The surface covered by this nanobody lies mostly along one helix of a DUF2282 domain-containing protein from Acinetobacter. Acidic side chains cluster at one end, while basic and hydrophobic ones mingle farther along, beside two valines from another helix. The structures and binding effects described here are inferred by computation, not observed.

Target sequence: MKRLFALGFLCVLPILTFAGNKEVKPKLDLNQCKEILGAAIFNGVLEEVCGFNGGVKESLKEIYEKGQCRYTVPQSTVDTLAKDVLEDSRMRYKAFGEKAFCDANLKGYTDLMD

Starting nanobody: EVQLVESGGGLVQPGGSLRLSCAASGRTFSIDIMGWFRQAPGKGRELVASISVRRPKTYYPDSVEGRFTISRDNAKRMVYLQMNSLRAEDTAVYYCAADGDGLWSPDWPYWGQGTQVTVSS

This is the structural model for those sequences.
């Protein structure tokens, strides 16, 4: 899996306000949740391996929780996606070396910062 | 503990082909990446192919892409390197290597003994 772009944040479902006491938060669909989860895992790898410190992993985790992705993504899918992202990242790291791996992903990481 | 044994090295003319094999044995359940490295005299080892044990994912550096193909047979615990269109600069000792410990290090924990490939006119 290559670097994920921030395009997965273009549209969330409209916020609906019901007559009850709770605002209905936008619920992200399965594909959106998987993109955010994959990006959070990968950018977490970049923070650990490359020393990037822009808080991108945590920002993506917050979007995942606010989009109610815990109720959308089965745990088996979480486990499989995490294993796949980590393996792909390690294959690229071992193939290119740390400097090239980190340099190639710096722009994508900084584009996700505020 | 994982043990790796290479075979298939030899002398070949430029433009020729050779197929290397790597047999894996021991506690291989944790291995998720296997690869082939080469080391020419006076040079460092370089990765020439890697493959996921679980997924159809491979990597090749530009120097061998299109000429080398890595493949695997998980039932036989074998990894192969098909080398085509061989050149004099492909002359090296070729090593099978394996990784699965999840560490972020350029080092691979398991290595074979190496097999010599010589490409000469």
């Amino acid at each position: 899996m290559k670097r994920l772009f921030a395009l997965g944040f273009l549209c969330v479902l409209p916020i609906l306000t019901f007559a009850g006491n709770k605002e209905v938060k936008p619920k992200l669909d399965l594909n959106q949740c998987k993109e955010i989860l994959g990006a959070a895992i990968f950018n977490g790898v970049l923070e650990e391996v490359c020393g990037f410190n822009g808080g991108v992993k945590e920002s993506l985790k917050e979007i995942y929780e606010k989009g109610q992705c815990r109720y959308t993504v089965p745990q088996s899918t979480v486990d499989t996606l995490a294993k796949d992202v980590l393996e792909d990242s390690r294959m690229r790291y071992k193939a290119f070396g740390e400097k090239a791996f980190c340099d190639a992903n710096l722009k994508g990481y900084t584009d996700l910062m505020d | 503990e994982v043990q790796l044994v290479e075979s298939g090295g030899g002398l070949v003319q430029p433009g020729g082909s050779l197929r290397l094999s790597c047999a894996a044995s021991g506690r291989t359940f944790s291995i998720d990446i296997m690869g082939w490295f080469r080391q020419a005299p006076g040079k460092g080892r370089e990765l020439v192919a890697s493959i996921s044990v679980r997924r159809p994912k491979t990597y090749y550096p530009d120097s061998v892409e299109g000429r080398f193909t890595i493949s695997r047979d998980n039932a036989k615990r074998m990894v192969y390197l098909q080398m085509n269109s061989l050149r004099a600069e492909d002359t090296a000792v070729y090593y099978c290597a394996a990784d699965g410990d999840g560490l972020w290090s350029p080092d691979w924990p398991y290595w074979g003994q190496g097999t010599q490939v010589t490409v000469s006119s």

Numbering runs sequentially along each chain, without an antibody scheme. At the outset, the binder's CDR2 faces target D84, E87 and D88, CDR1 lies against target R90 and M91, and CDR3 reaches target V45, V49, Y93 and K94. Each round mutates the binder and compares the variant with the parent sequence, the best design so far.

Round 1 introduces K57H, G102W and S105Y, and binding probably deteriorates sharply. In the parent, K57 forms a salt bridge with target D88, G102 grazes target R90, and the backbone of S105 hydrogen-bonds to target K94. The variant cannot be placed reliably, so lost charge and added bulk are only possible causes.

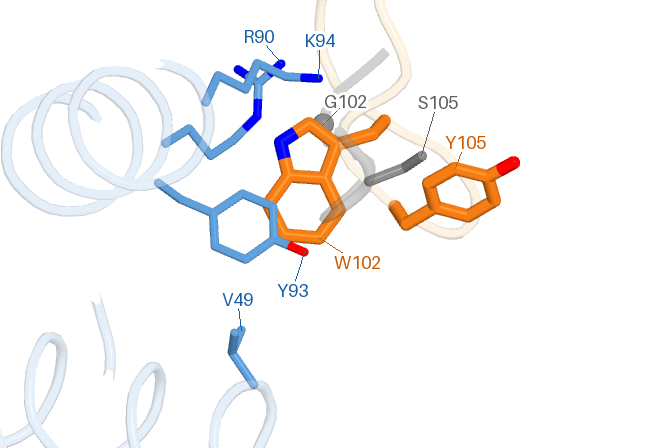
G102W and S105Y laid onto the parent's pose near target V49, R90, Y93 and K94, with old side chains gray, new ones orange and target residues blue. Throughout, dashed lines are the polar contacts of just the one model drawn; the text follows the consensus of the predictions, so the two can differ.

Round 2 tries D32R, R54Y and S105D. In simulations, this variant is predicted to bind less favorably than the parent sequence, and its pose is uncertain. D32 normally pairs with target R90, and R54 with target D84 and E87. Reversing one charge and removing the other plausibly spoils both pairings, though the acid at 105 may also contribute.

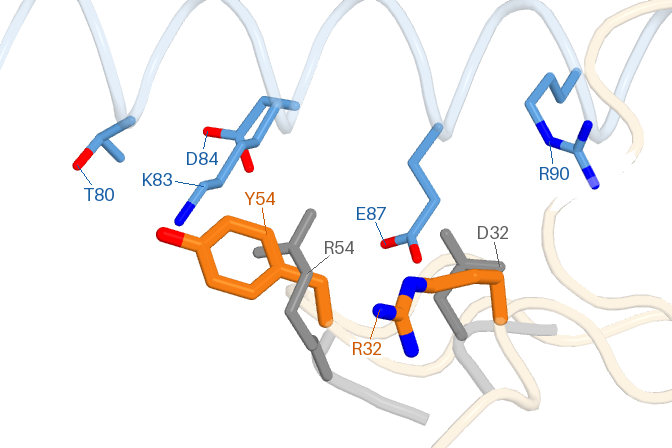
R54Y and D32R with target K83, D84, E87 and R90.

Owing to D32A, Y59N and D107S in round 3, the complex is predicted to weaken greatly. No dependable pose emerges. Alanine cannot keep the salt bridge to target R90, and asparagine lacks the ring that Y59 rests on target A95 and F96. D107 meets target K94 through its backbone, so its replacement is harder to interpret.

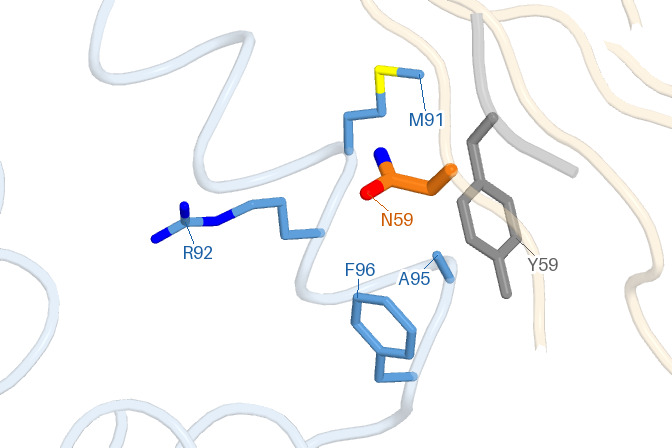
Y59N with target M91, A95 and F96.

Round 4 brings R54I, R55K and G102K, which are expected to make binding weaker. Both parental arginines bridge to target D84 and E87. Now I54 only brushes E87, K55 keeps just the D84 bridge, and K102 hardly reaches target R90. The thinner network around the acids is a likely explanation.

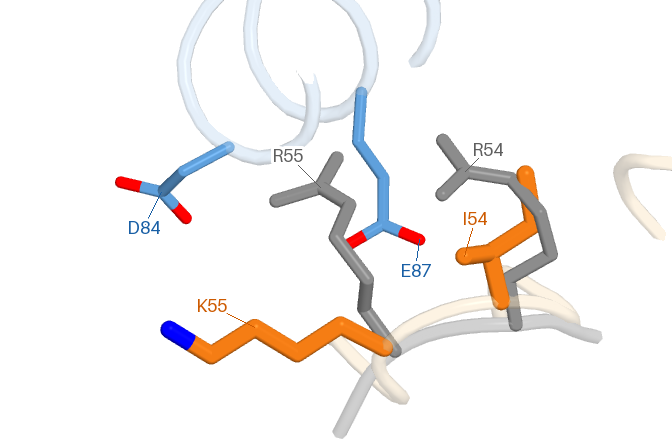
R55K and R54I with target D84 and E87, the old binder laid onto the new pose.

For round 5's M34V, L103D and W104F variant, binding probably improves. F104 fits against the same target residues as the tryptophan: V45, V49, S89, R90 and Y93. D103 forms a backbone hydrogen bond to target R90, which leucine scarcely reached, and position 34 has no steady contact before or after. An acid may suit this basic neighborhood, but no single mutation can take the credit. All three enter the parent sequence.

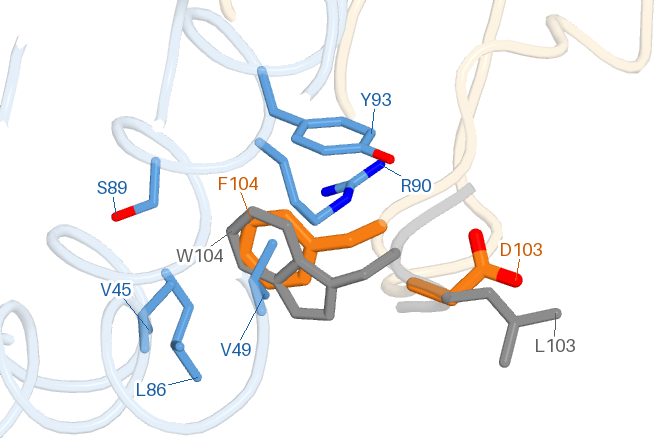
W104F and L103D with target V45, V49, S89, R90 and Y93.

Round 6 tests D32K alone, and the variant is computed to bind less favorably than the parent sequence. The aspartate bridges to target R90 despite sitting near target E87, whereas lysine finds no steady partner. Binder S52 and R55 also lose their links to E87. Pairing with R90 apparently matters more than avoiding the nearby like charge.

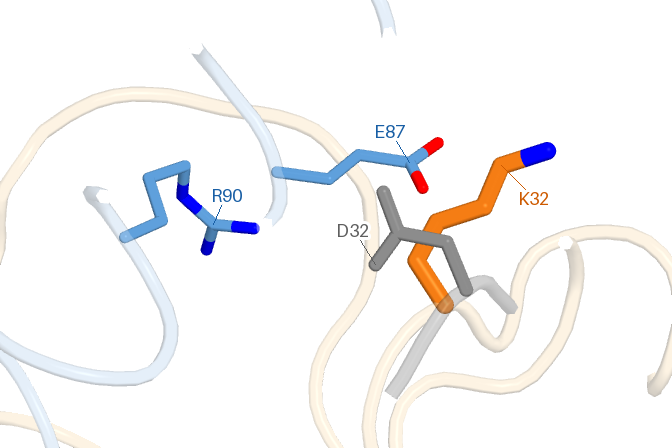
D32K with target E87 and R90.

With R54S, D99L and F104V in round 7, the complex is predicted to weaken severely, and no trustworthy pose remains. Serine cannot reproduce the salt bridges of R54, nor leucine those of D99 to target R90 and K94. Valine is also probably too short to fill the site of F104.

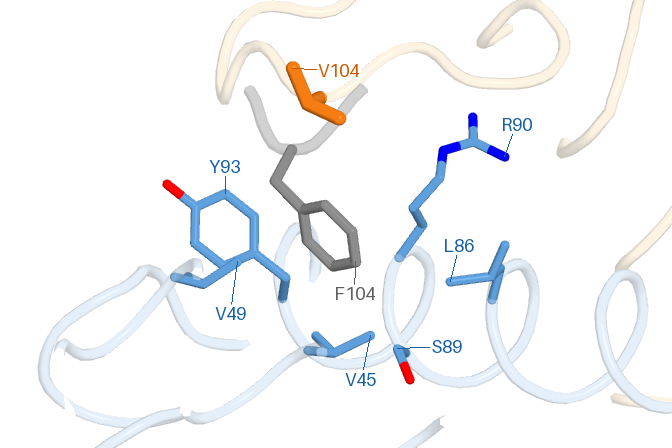
F104V laid onto the parent's pose near target V45, V49, S89, R90 and Y93.

Round 8 makes only S50M, and there is reason to expect stronger binding. The small serine in CDR2 barely reaches target M91, while methionine settles against both M91 and A95. A longer, flexible, nonpolar side chain seems to fill spare room over this hydrophobic patch. M50 is carried forward.

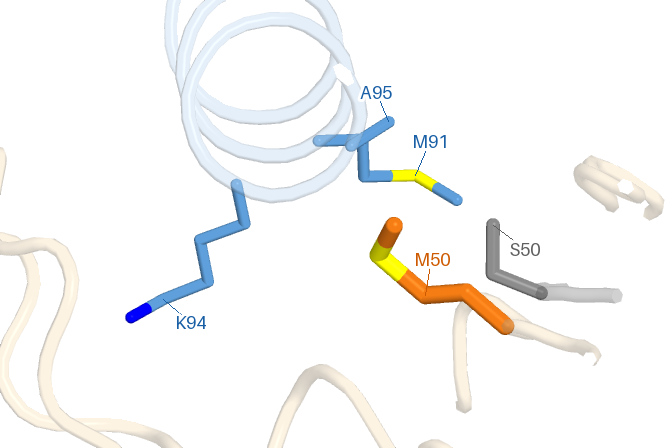
S50M with target M91, K94 and A95.

In round 9, with G102P, S105T and P106Q, binding probably improves. P102 still only grazes target R90, and T105 keeps the backbone hydrogen bond to target K94. The visible change is at 106, where proline made little contact: glutamine lies against target Y93, K94 and G97 and hydrogen-bonds to the K94 backbone. Binder I33 also gains contact with K94. Q106 is a plausible contributor but is not tested alone, and all three join the parent sequence.

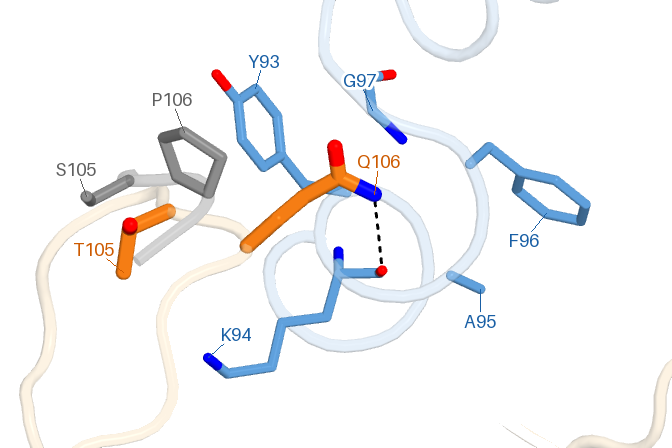
P106Q and S105T with target Y93, K94 and G97.

Round 10 combines I33M, R55S and K57R, and in simulations the variant is predicted to bind less favorably. In the current parent, R55 bridges to target D84, E87 and D88, while K57 simply rests on target M91. S55 offers only a hydrogen bond to E87. R57 takes over the bridges to all three acids, and M33 keeps the isoleucine's contacts, yet this evidently does not compensate.

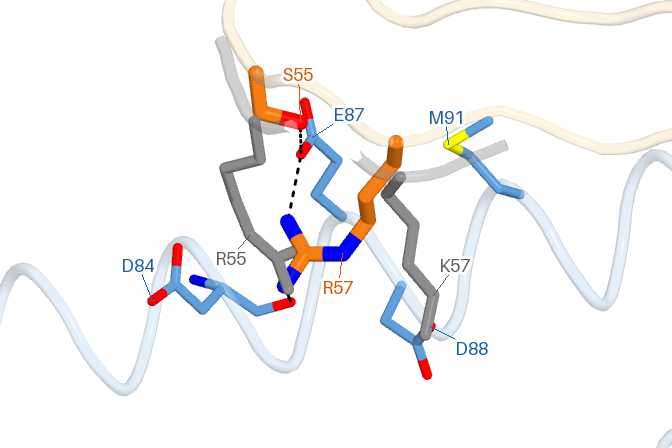
K57R and R55S with target D84, E87, D88 and M91.

Owing to R55S alone in round 11, the complex is predicted to weaken. Serine again trades the arginine's salt bridges for a hydrogen bond to target E87. Binder K57 picks up target D84, but binder D32 and I33 lose hold of target R90. R55 thus appears to steady the interface beyond its own contacts, and its loss could account for the previous round.

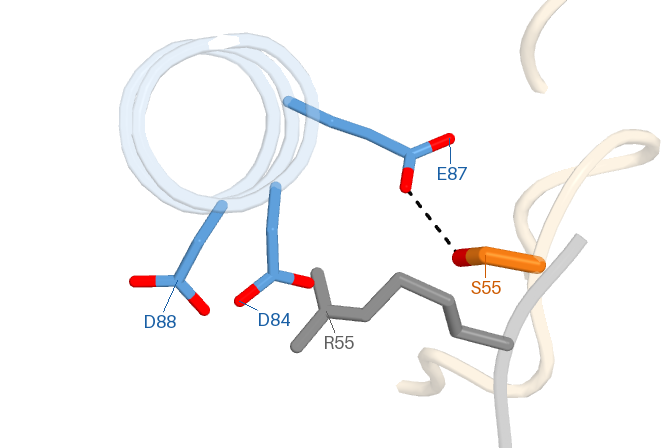
R55S with target D84, E87 and D88.

Round 12 applies I33M, R54S and P102W, which are expected to make binding much weaker. M33 adds contact with target E87, and W102 reaches target L86, E87 and R90. However, S54 replaces salt bridges to target D84 and E87 with hydrogen bonds to E87, binder R55 loses target D88, and binder S52 loses E87. The extra packing seems a poor exchange for this polar network.

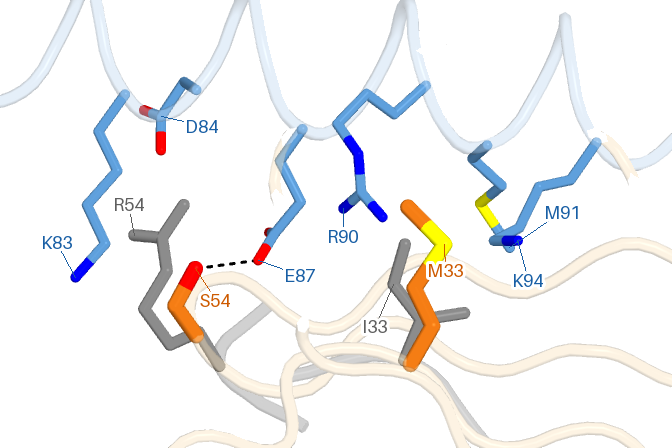
I33M and R54S with target D84, E87, R90, M91 and K94.

For the I33M, S52T and K57R variant of round 13, binding probably stays about the same. M33 covers target R90, M91 and K94 as isoleucine does. T52 leans on M91 instead of hydrogen-bonding to target E87, and R57 bridges to target D88 while binder R55 loses its bridge to E87. Gains and losses may cancel, and the parent sequence is retained.

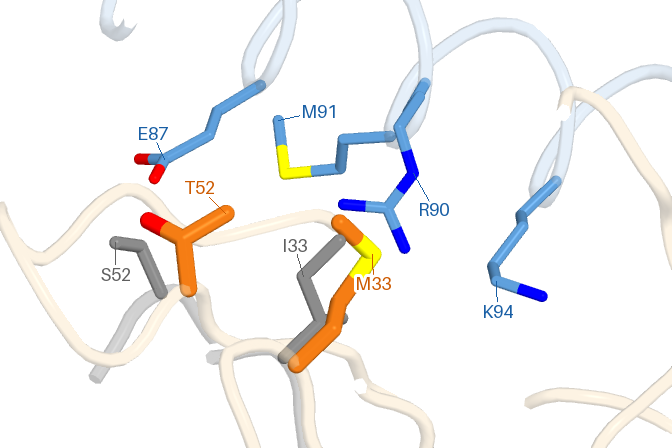
I33M and S52T with target E87, R90, M91 and K94.

Round 14 pairs I33M with P102Q and F104M, and the variant is computed to bind about as favorably as the parent sequence. M33 again preserves its contacts, and Q102 adds a hydrogen bond to target R90. M104 keeps most of the phenylalanine's partners, exchanging target V45 for target F101, while binder M50 slips off target A95. An aromatic ring at 104 seems dispensable in this combination, but the parent stands.

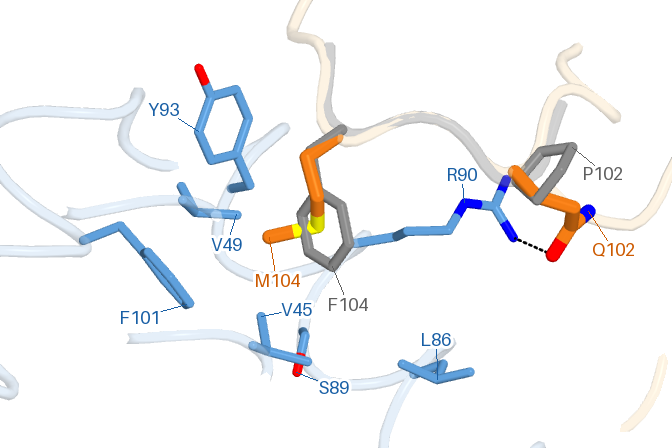
F104M and P102Q with target V45, V49, R90, Y93 and F101.

With M50F, K57R and D99V in round 15, the complex is predicted to weaken greatly. F50 touches target M91, K94 and A95 just as methionine does, and R57 bridges to target D88. V99 still lies against target R90 and K94 but cannot pair with their charges. Since K57R appears tolerated in round 13, suspicion falls on those lost bridges, or on a rigid ring at 50, as binder L47 also loses target A95.

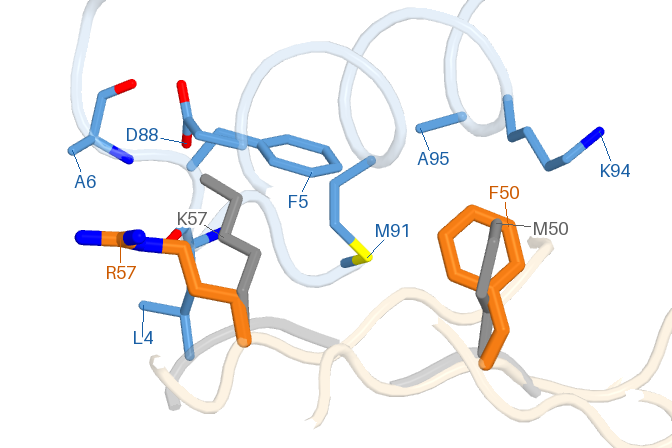
M50F and K57R with target D88, M91, K94 and A95, the old binder laid onto the new pose.

Round 16 introduces Y59N, D99L and W108F, and there is reason to expect far weaker binding. The variant has no reliable pose. The mutations remove the ring over target A95 and F96, the acid pairing with target R90 and K94, and part of the bulk resting on K94. Their individual costs cannot be separated.

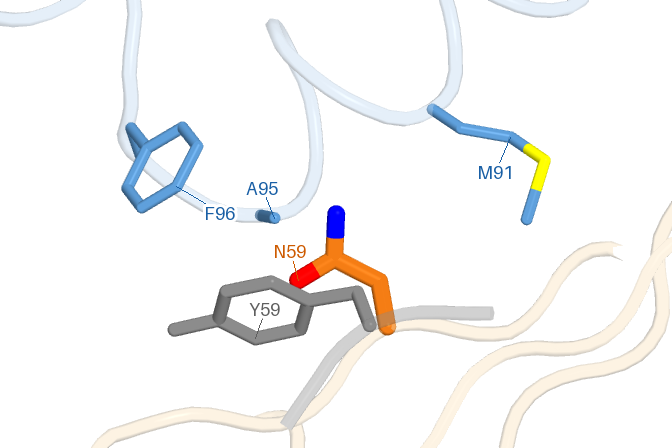
Y59N with target M91, A95 and F96.

For round 17's I33T, Y59H and T105V variant, binding probably deteriorates sharply, with no credible pose. Threonine and histidine are smaller and more polar than I33 and Y59, which may ill suit the nonpolar surface of target M91, A95 and F96. T105 binds target K94 through its backbone, so the contacts say little about valine there.

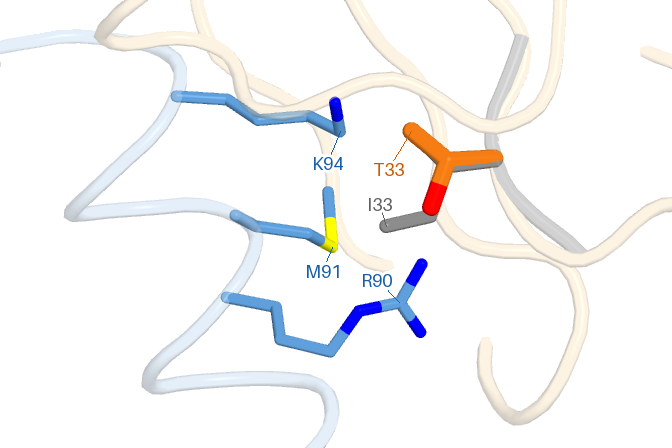
I33T laid onto the parent's pose near target R90, M91 and K94.

Round 18 tries R55Y, Y59V and D103N, and in simulations the variant is predicted to bind less favorably. V59 keeps contact with target A95 and F96 and adds M91, while N103, like the current parent's aspartate, only skims target R90. Y55 rests on target E87 without any of the arginine's salt bridges, and binder R54 loses target D84. Binder K57 picks up D84, but as in round 11, this seems insufficient.

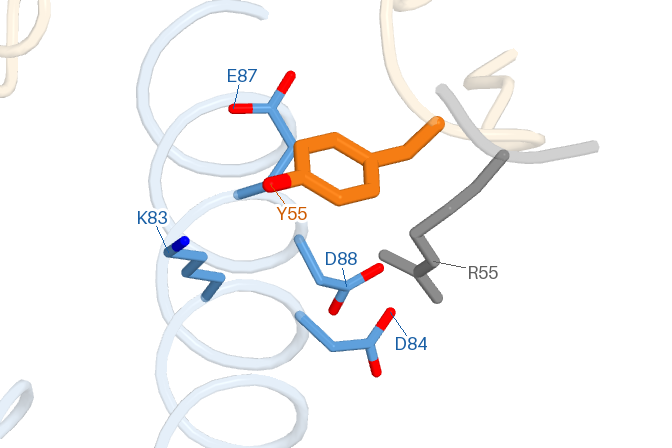
R55Y with target D84, E87 and D88.

The best design is therefore the parent sequence from round 9, carrying M34V, S50M, G102P, L103D, W104F, S105T and P106Q. Its interface is modeled with confidence, and it is predicted to bind far better than the starting nanobody.

Final sequence: EVQLVESGGGLVQPGGSLRLSCAASGRTFSIDIVGWFRQAPGKGRELVAMISVRRPKTYYPDSVEGRFTISRDNAKRMVYLQMNSLRAEDTAVYYCAADGDPDFTQDWPYWGQGTQVTVSS

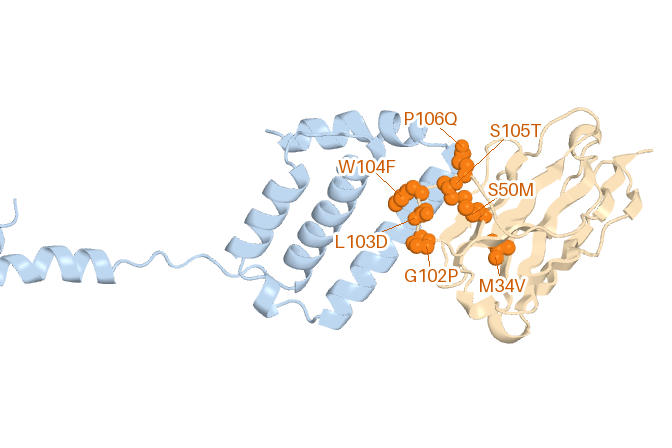
The whole final complex, with the target pale blue, the binder pale orange and side chains that differ from the start as orange spheres.

The predictions favor a binder that matches the charges along this helix. Target D84, E87 and D88 call for arginines at binder positions 54 and 55, while target R90 and K94 call for aspartates at 32 and 99. Single mutations support R55 and D32 directly; the case for R54 and D99 rests on combinations.

Around these pairs, the models favor nonpolar cover: methionine at 50 over target M91 and A95, isoleucine or methionine at 33, tyrosine at 59 over target A95 and F96, and a large hydrophobic residue such as phenylalanine at 104, beside target V49 and Y93. CDR3 also holds target K94 through backbone hydrogen bonds, with W108 packed against it and Q106 extending the contact to target G97.

The predictions argue against neutralizing or reversing the four paired charges, even when new packing appears in exchange. More tentatively, they also disfavor smaller polar residues at 33 and 59, a short side chain at 104 and tryptophan at 102.